# Tuning an antibody against a bacterial acylphosphatase

We start with an antibody Fv that lies across the helices of its target, a bacterial acylphosphatase, with its light chain reaching the neighbouring loops.

The target: MIELRATITGKVQGVRFRDYVQASASELGLFGYVKNQSDGSVFVLAQGEPEVLKSLVEYLHEGSSLSQVEGVAVEWGTASVTYDDFSLLQ

The starting design: VH: EVQLVQSGAEVKKPGSSVKVSCKASGGNFRRDFISWVRQAPGQGLEWMGAILPIFGLTNYAQKFQGRVTITADESTSTAYMELSSLRSEDTAVYYCARKQYTKRYIDYWGQGTLVTVSS VL: NFMLTQPHSVSESPGKTVTISCTRSSGSIGDYLLQWYQQRPGSAPTTVIYEYDQLPSGVPDRFSGSIDSSSNSASLTISGLKTEDEADYYCQSHDDSGNEKIFGGGTKLTVL

Here is the predicted structure of the unmutated complex.
């Protein structure tokens, strides 16, 4: 199982971006979580098929309707801990 | 230009199956989510499941798991919903609904297909 | 799983403002993106609100959405009420997994 780790920068906190990511990832059948970072970015960990994860990256670039995404930094790996849902973390 | 056209009304016996079609025109069918929602007479909306054709990904409501099968044929831009082991309470209007991949909401609905289950 | 509870019916006069509530039984209302659908008699539903308070293209701005964390509810507000707003209204959200979509029971809006 492939794991994607993404850091999203821009106007991405306080604009329901995490809710958007959770909804998008769930519709794609992906597992993992999304959370706010102390530096103002959003972090996403997602697990699934590589081509499905690439679709999630497209959604991360689009963002929620109130967001302004300036960058999406992506790292790929293999899952060491598996998830069975896609959680919104505080 | 975007449209969803569903197959016609059907009358079914208890215990049989029904397969409703939903033909999409316009947009990018393979990348769009197609959902199925039903409405029993005088009742509310009930989500049944969805498909994302490009990946063959299906999600089913727990209530219908094991009885519903949602499929898509990219060559004809048509989604299908099949409900098996029909009962009288499955009498409803069945809608397909489309969320284009560039949208954050369902932007098109089919006209609905009445399925009547009676002996 | 969870439930979304709506009033069975509401009514109000043309030109006035009506609010339809949608209360979530478990989990915080603000953690699960919520939509509102309008269904006129004999018609398929249409989206009137997405992501709690966003309007699709073509939906008039007299429709608005909000949430209230203290009551764990969302609200659809229609100002400047018109006779064409007479319809059933449904809220819809999802569970923790995002795999289960749930509609509220629906609210019949009558414009008198």
């Amino acid at each position: 199982m492939i794991e994607l780790r993404a850091t999203i920068t821009g106007k991405v906190q306080g604009v329901r971006f995490r809710d958007y990511v959770q909804a998008s990832a769930s519709e794609l059948g992906l597992f993992g979580y999304v959370k706010n970072q102390s530096d103002g970015s959003v972090f996403v960990l997602a697990q699934g098929e590589p081509e499905v994860l690439k679709s999630l990256v497209e959604y991360l670039h689009e963002g929620s309707s109130l967001s302004q995404v300036e960058g999406v930094a992506v790292e790929w790996g293999t899952a060491s801990v598996t998830y069975d849902d896609f959680s919104l973390l505080q | 230009e975007v449209q969803l056209v569903q197959s016609g009304a059907e009358v079914k016996k208890p215990g049989s199956s029904v397969k409703v079609s939903c033909k999409a025109s316009g947009g990018n069918f393979r990348r769009d989510f197609i959902s199925w929602v039903r409405q029993a007479p005088g009742q509310g909306l009930e989500w049944m499941g969805a498909i994302l054709p490009i990946f063959g990904l299906t999600n089913y409501a727990q209530k219908f798991q094991g009885r519903v099968t949602i499929t898509a044929d990219e060559s004809t831009s048509t989604a299908y919903m099949e409900l098996s082991s029909l009962r009288s309470e499955d009498t409803a209007v069945y809608y397909c609904a489309r969320k284009q991949y560039t949208k954050r909401y369902i932007d098109y609905w089919g006209q609905g297909t009445l399925v009547t289950v009676s002996s | 799983n969870f439930m979304l509870t709506q009033p069975h019916s509401v009514s109000e006069s043309p030109g006035k403002t009506v609010t339809i509530s949608c209360t979530r039984s478990s989990g915080s209302i603000g953690d699960y993106l919520l939509q509102w659908y309008q269904q006129r008699p004999g018609s398929a539903p249409t989206t009137v609100i997405y992501e709690y308070d966003q309007l699709p293209s073509g939906v008039p701005d007299r429709f608005s959405g909000s949430i209230d964390s203290s009551s764990n509810s969302a609200s659809l507000t229609i100002s400047g009420l018109k006779t064409e707003d007479e319809a059933d209204y449904y809220c819809q959200s999802h569970d923790d997994s995002g795999n289960e979509k749930i509609f509220g029971g629906g609210t019949k809006l009558t414009v008198l």

Every structure and change in binding here is computed, not measured. H: and L: mark the antibody's heavy and light chains, numbered sequentially, while target residues have no prefix.

On the heavy side, H:F55 rests against E51, V52 and S55, and H:L57 against L28. H:R31, H:K99 and H:R104 form salt bridges with E58, E27 and E62, respectively. On the light side, CDR-L2 engages R16 and S65, while the CDR-L3 backbone hydrogen-bonds to Q22 and S26. Each step edits the running best, beginning with this design.

## 1. H:F55I/L:Y32F

With H:F55I/L:Y32F, predicted affinity is about the same, so we keep the starting design. The smaller isoleucine in CDR-H2 holds V52 but trades E51 and S55 for E49. Neither ring at L:32 makes a steady contact. The pose shifts, and H:R30 gains a salt bridge to E51 as H:R104 loses its bridge to E62, perhaps an even exchange.

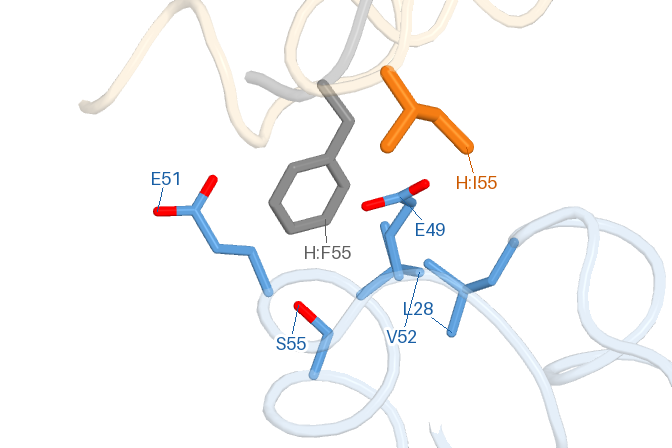
H:F55I is shown with the old side chain gray, the new one orange, and target residues including E49, E51 and V52 blue. Each close-up shows one of several predicted models, with close polar atoms joined by dashes; the text follows the consensus of the predictions, so the two can differ.

## 2. H:F55W/H:Y101I/L:Y52Q/L:S97G

The set H:F55W/H:Y101I/L:Y52Q/L:S97G brings a large predicted loss and is dropped. It enlarges the ring beside V52, removes the ring lying against R16 and alters both CDR3 loops. No reliable pose emerges, so we cannot say which edit is responsible.

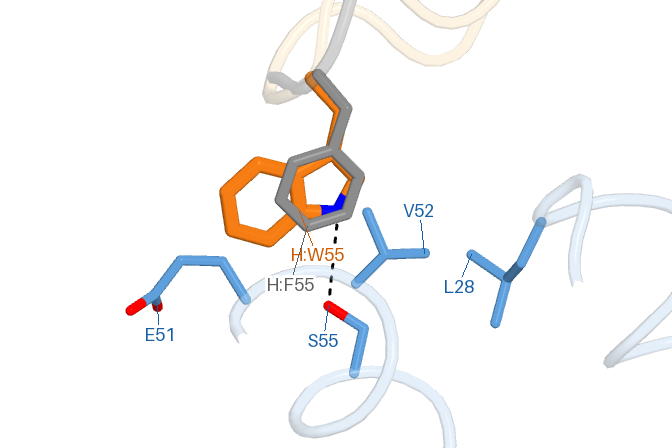
H:F55W is shown with target L28, E51, V52 and S55.

## 3. H:R31V/L:G30K/L:Q54S/L:D96L

Predicted affinity is far lower for H:R31V/L:G30K/L:Q54S/L:D96L, which we also leave behind. Valine cannot replace arginine's salt bridge to E58, and serine may be too short to reach S65 as L:Q54 does. These remain guesses, since the variant has no dependable placement.

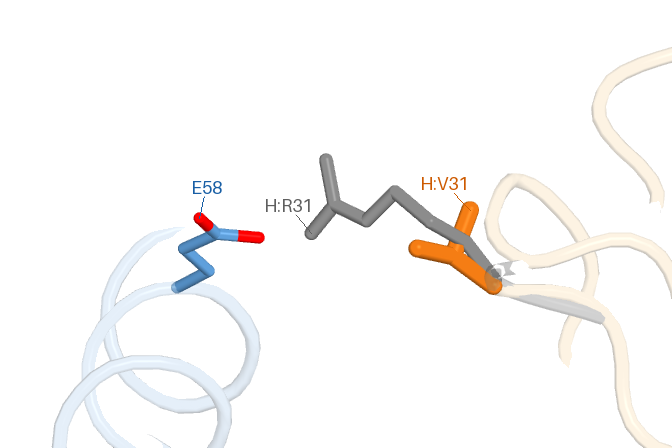
H:R31V is laid onto the earlier pose beside target E58.

## 4. H:F55H

On its own, H:F55H is predicted to weaken binding greatly, and the starting design stands. Histidine is smaller and more polar than phenylalanine, so this version of the interface may depend on the packing around V52. The new pose is too uncertain to confirm that.

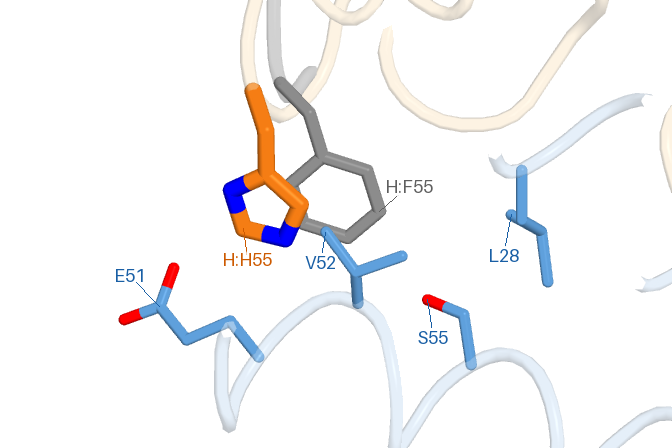
H:F55H appears with target L28, E51, V52 and S55.

## 5. H:L57I

Predicted affinity increases with H:L57I, which becomes the running best. Leucine touches L28, whereas isoleucine, branching closer to the backbone, touches both L28 and V52. Elsewhere, L:L33 picks up Y20. A closer fit to the hydrophobic patch beneath CDR-H2 is a plausible explanation.

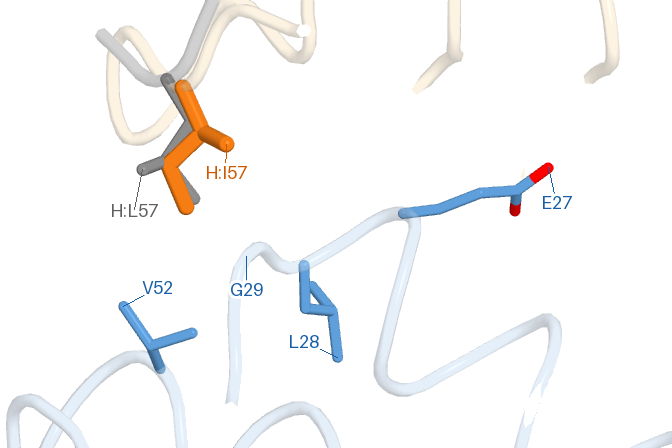
H:L57I appears with target E27, L28 and V52.

## 6. L:H94W/L:S97T

The pair L:H94W/L:S97T brings a large predicted gain, and both edits carry forward. In CDR-L3, histidine touches only Q22, while the broader tryptophan spans Q22, A23, S26 and E27. L:T97 gives up the backbone hydrogen bond to S26 and just grazes D85 and F86.

Among other rearrangements, L:K101 gains a salt bridge to E27 and H:R104 leaves Y20. Wider coverage of the helix may help, but we cannot separate the two edits.

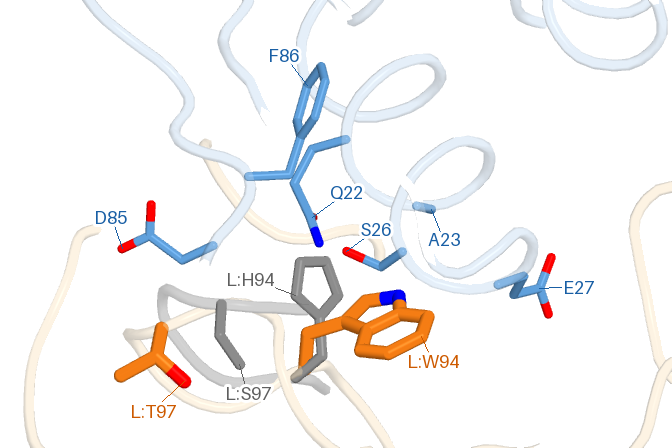
L:H94W/L:S97T is shown with target Q22, A23, S26, E27, D85 and F86.

## 7. L:G30E

L:G30E leaves predicted affinity essentially unchanged and is not adopted. Glycine and glutamate both merely brush D19, so the added charge in CDR-L1 seems too peripheral to matter.

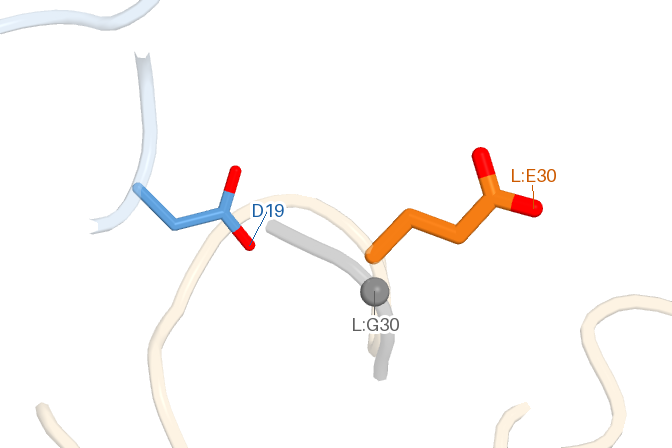
L:G30E appears beside target D19.

## 8. H:F55H/H:K99Q/H:R104I/L:G30E

The combination H:F55H/H:K99Q/H:R104I/L:G30E outperforms the running best in silico and replaces it. In CDR-H3, arginine's links to E62 and the G63 backbone give way to isoleucine nestling against Y20, A23 and S24, a surface suited to a nonpolar side chain. H:Q99 hydrogen-bonds to E27 in place of a salt bridge, and H:Y101 gains a hydrogen bond to E58. L:E30 stays peripheral.

Notice that H:H55, so costly in step 4, now lies against E51 and V52 and hydrogen-bonds to S55. Its effect apparently depends on the surrounding design, and no single edit can claim this gain.

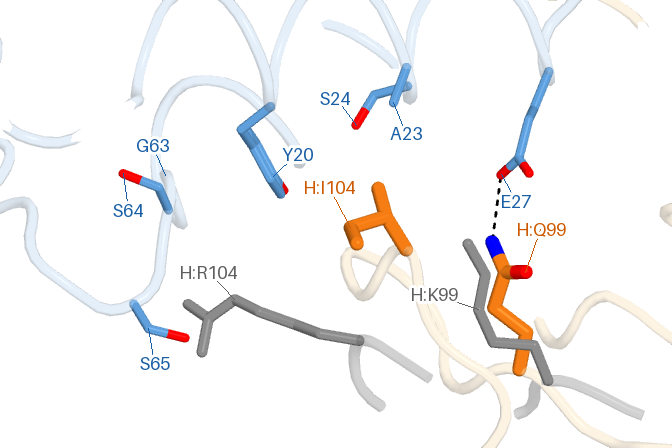
H:R104I/H:K99Q is shown with target residues including Y20, A23, S24 and E27.

## 9. H:I57L/H:Q99K/H:Y101L/L:W94Y

Predicted affinity decreases with H:I57L/H:Q99K/H:Y101L/L:W94Y, so the step 8 design stays. H:L57 loses V52, H:L101 loses E58, and L:Y94 makes no lasting contact. H:K99 regains its salt bridge to E27 just as L:K101 loses its own. The two lysines may compete for one carboxylate, though the lost packing could also contribute.

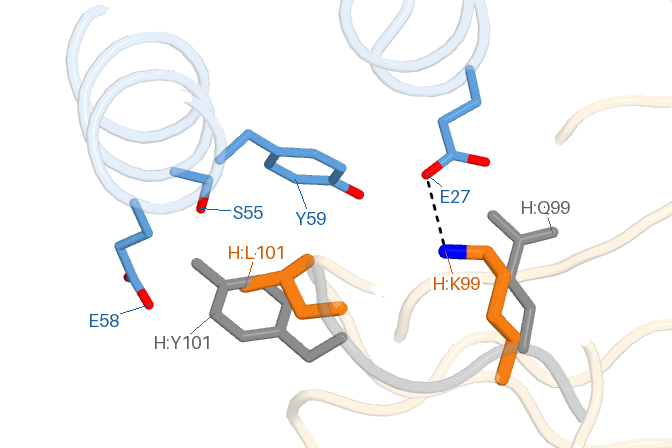
H:Y101L/H:Q99K is shown with target E27, S55, E58 and Y59.

## 10. L:L33I

L:L33I makes no appreciable difference to predicted affinity, and we keep leucine. Isoleucine holds D19 and Y20 but loses R16, while L:Q54 stops packing against S65. Those contacts appear dispensable here.

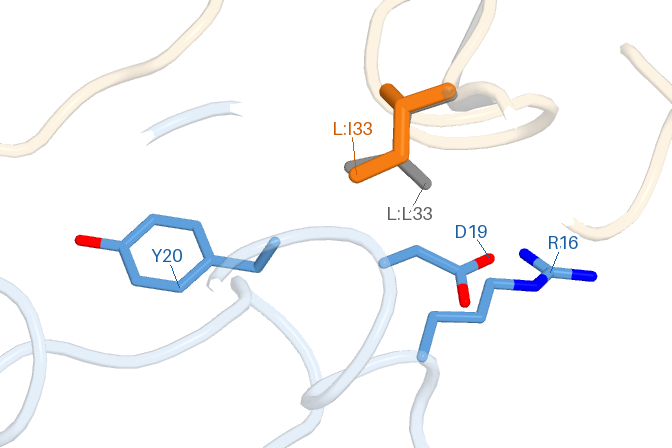
L:L33I appears with target R16, D19 and Y20.

## 11. H:Y101I/H:T102S/L:W94R/L:G98T

The variant H:Y101I/H:T102S/L:W94R/L:G98T underperforms in silico and is set aside. H:I101 keeps Y59 but loses E58. L:R94 keeps A23 but trades E27 for a hydrogen bond to Q22, and H:I104 slips off A23. H:S102 preserves threonine's contacts, while L:T98 has no steady partner. The contacts point toward H:101 or L:94 without isolating either.

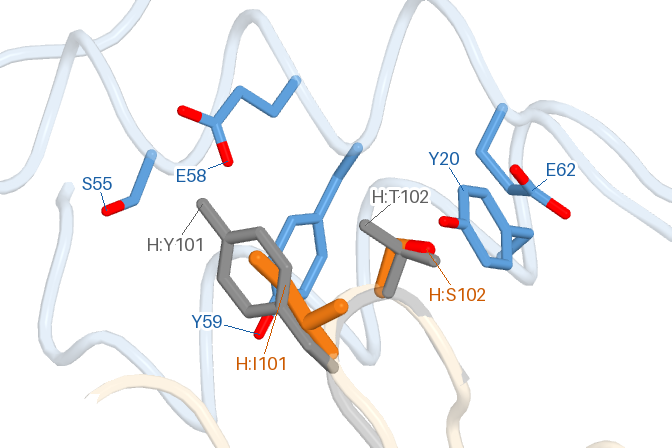
H:T102S/H:Y101I is shown with target Y20, E58, Y59 and E62.

## 12. H:Y101F/L:N99G

With H:Y101F/L:N99G, predicted affinity holds steady and the running best stays. Phenylalanine lacks the hydroxyl that bonds to E58, yet its ring lies against S55, E58 and Y59. L:G99 loses only a faint touch on S26. The hydrogen bond to E58 therefore looks optional.

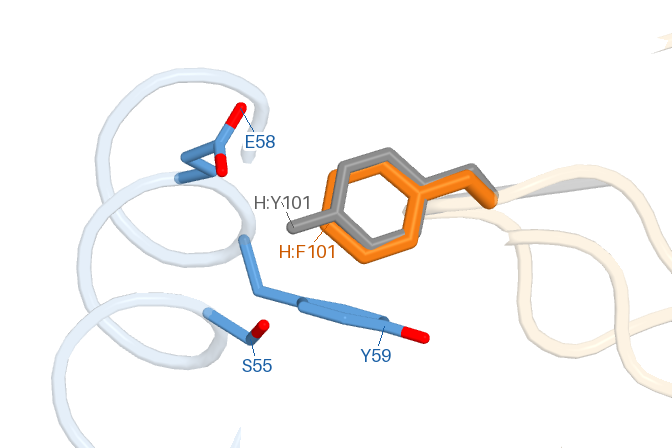
H:Y101F appears with target S55, E58 and Y59.

## 13. H:H55F

The reversion H:H55F is predicted to leave binding about the same, so histidine remains. Both rings meet E51 and V52, and phenylalanine packs against S55 where histidine hydrogen-bonds to it. This suggests that histidine is not the source of the gain in step 8.

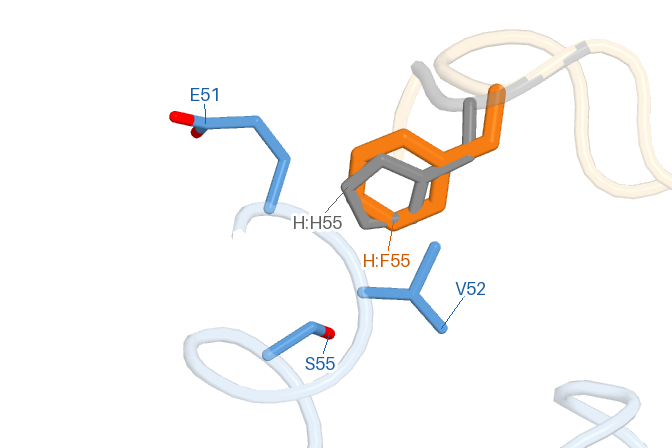
H:H55F appears with target E51, V52 and S55.

## 14. H:Y101F/L:W94Y

H:Y101F/L:W94Y roughly matches the running best in silico without displacing it. H:F101 again covers S55, E58 and Y59. L:Y94 only skims E27, and both it and H:I104 lose A23. Despite the gain in step 6, tryptophan's broad contact seems unnecessary in this background.

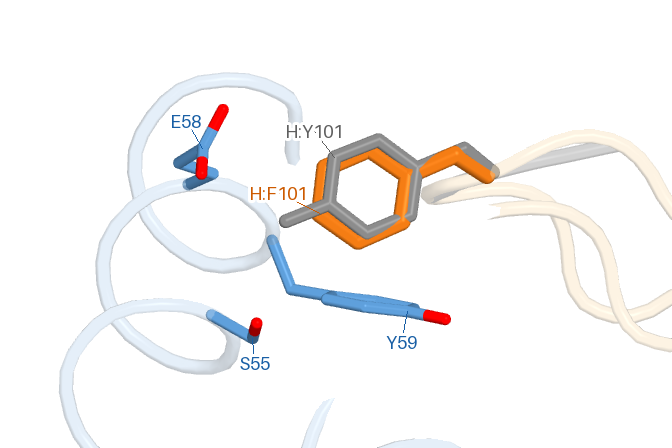
H:Y101F is shown beside target S55, E58 and Y59.

## 15. L:D31H

Predicted affinity scarcely moves with L:D31H, and the edit is not kept. Aspartate places a negative charge near D19, whereas histidine offers it a hydrogen bond. We might expect that to help, and the contacts do not explain why it makes no difference.

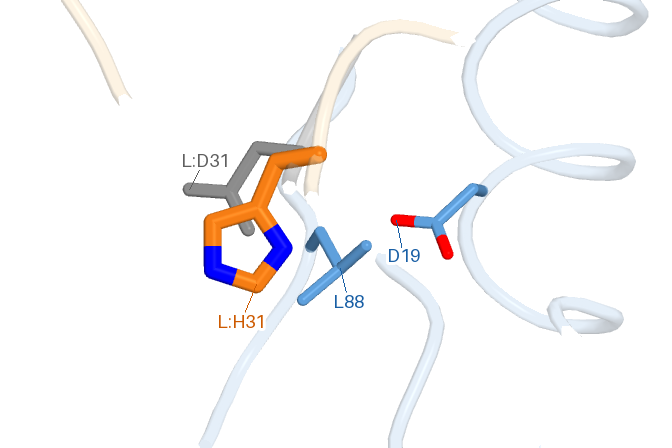
L:D31H appears with target D19 and L88.

## 16. H:I104T/L:K101S

Predicted affinity decreases sharply with H:I104T/L:K101S, and we discard the pair. Threonine puts a hydroxyl where isoleucine meets Y20, A23 and S24, while serine cannot form lysine's salt bridge to E27. Either change could be costly, but there is no trustworthy pose to inspect.

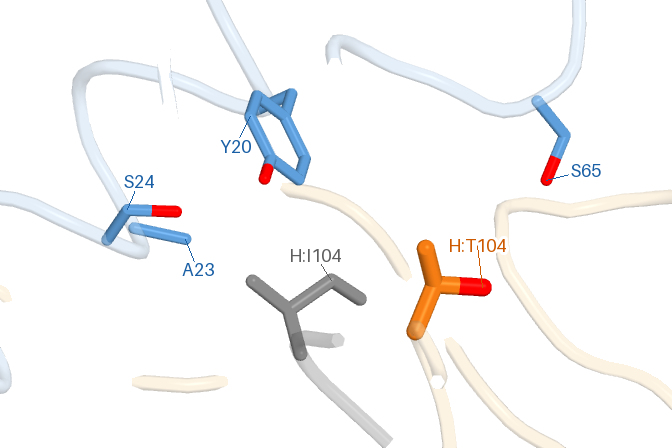
H:I104T is laid onto the earlier pose with target Y20, A23, S24 and S65.

## 17. H:I57L/H:Y101L/L:E30G/L:W94T

For H:I57L/H:Y101L/L:E30G/L:W94T, predicted affinity is about level, and the running best stands. H:L57 loses V52, L:T94 has no stable contact, and L:G30 stays marginal. H:L101 rests on S55 and Y59, while H:T102 gains contacts with E58 and Y59, possibly compensating.

Both heavy-chain edits also occur in step 9, and L:W94Y is tolerated in step 14. That leaves H:Q99K as the leading suspect for the loss in step 9, although it is never tested alone.

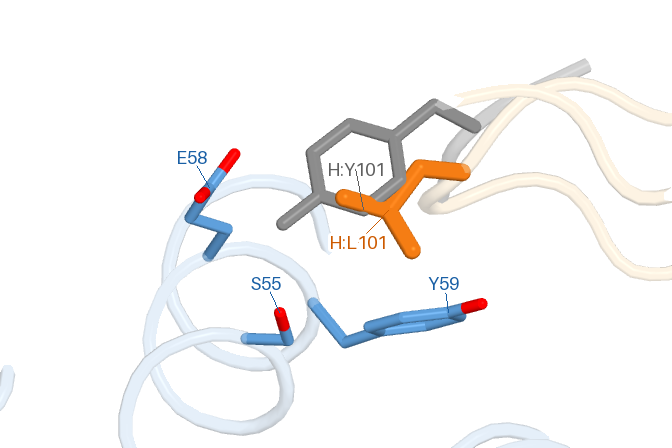
H:Y101L appears with target S55, E58 and Y59.

## 18. H:Y101L/L:W94S

H:Y101L/L:W94S gives no clear predicted gain or loss and is not carried forward. Serine gives up tryptophan's hold on A23 and E27, and leucine keeps only Y59. Again H:T102 packs against E58 and bonds through its backbone to Y59, suggesting that CDR-H3 can redistribute its contacts.

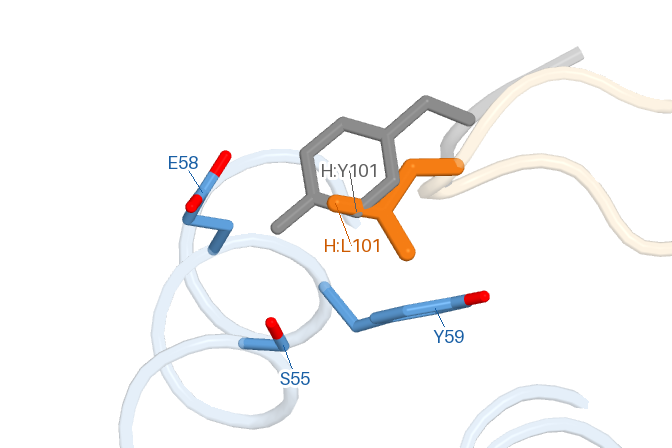
H:Y101L is shown beside target S55, E58 and Y59.

## What this target wants

The overall best is the step 8 design, with a predicted affinity far higher than the starting design's. It carries H:F55H/H:L57I/H:K99Q/H:R104I/L:G30E/L:H94W/L:S97T.

Its sequence: VH: EVQLVQSGAEVKKPGSSVKVSCKASGGNFRRDFISWVRQAPGQGLEWMGAILPIHGITNYAQKFQGRVTITADESTSTAYMELSSLRSEDTAVYYCARQQYTKIYIDYWGQGTLVTVSS VL: NFMLTQPHSVSESPGKTVTISCTRSSGSIEDYLLQWYQQRPGSAPTTVIYEYDQLPSGVPDRFSGSIDSSSNSASLTISGLKTEDEADYYCQSWDDTGNEKIFGGGTKLTVL

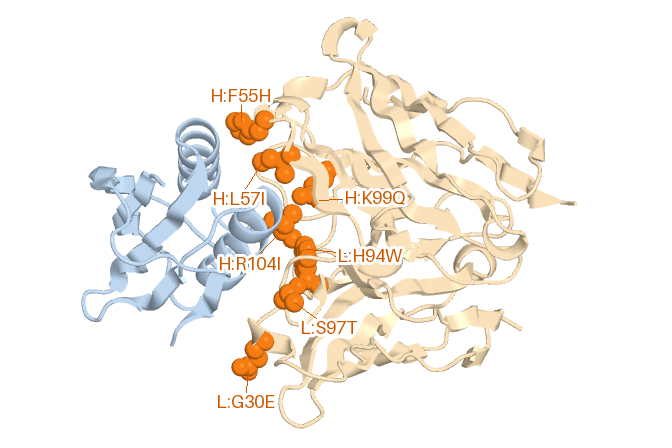
The final complex shows the target in pale blue and the binder in pale orange, with side chains that differ from the start as orange spheres.

The predictions favor nonpolar packing on the helices, surrounded by partners for the target's charges. Isoleucine at H:104 covers Y20, A23 and S24, while lysine at L:101 and neutral glutamine at H:99 share E27. The evidence for all three comes from combined edits. Further modelled salt bridges join H:R31 to E58, H:K103 to E62 and L:D53 to R16.

Around L28 and V52, the predictions favor isoleucine at H:57, at least in the starting background. Phenylalanine at H:55 suits both the starting and final designs, whereas histidine suits only the latter. H:101 accepts tyrosine, phenylalanine or leucine against Y59. Tryptophan at L:94 arrives with a large predicted gain, yet smaller neutral residues are later tolerated there.

The predictions argue against making H:104 polar while removing the charge at L:101. More tentatively, they discourage extra positive charge at H:99 or L:94 once E27 has its lysine partner. The edits tried in CDR-L1, around D19, offer little on their own.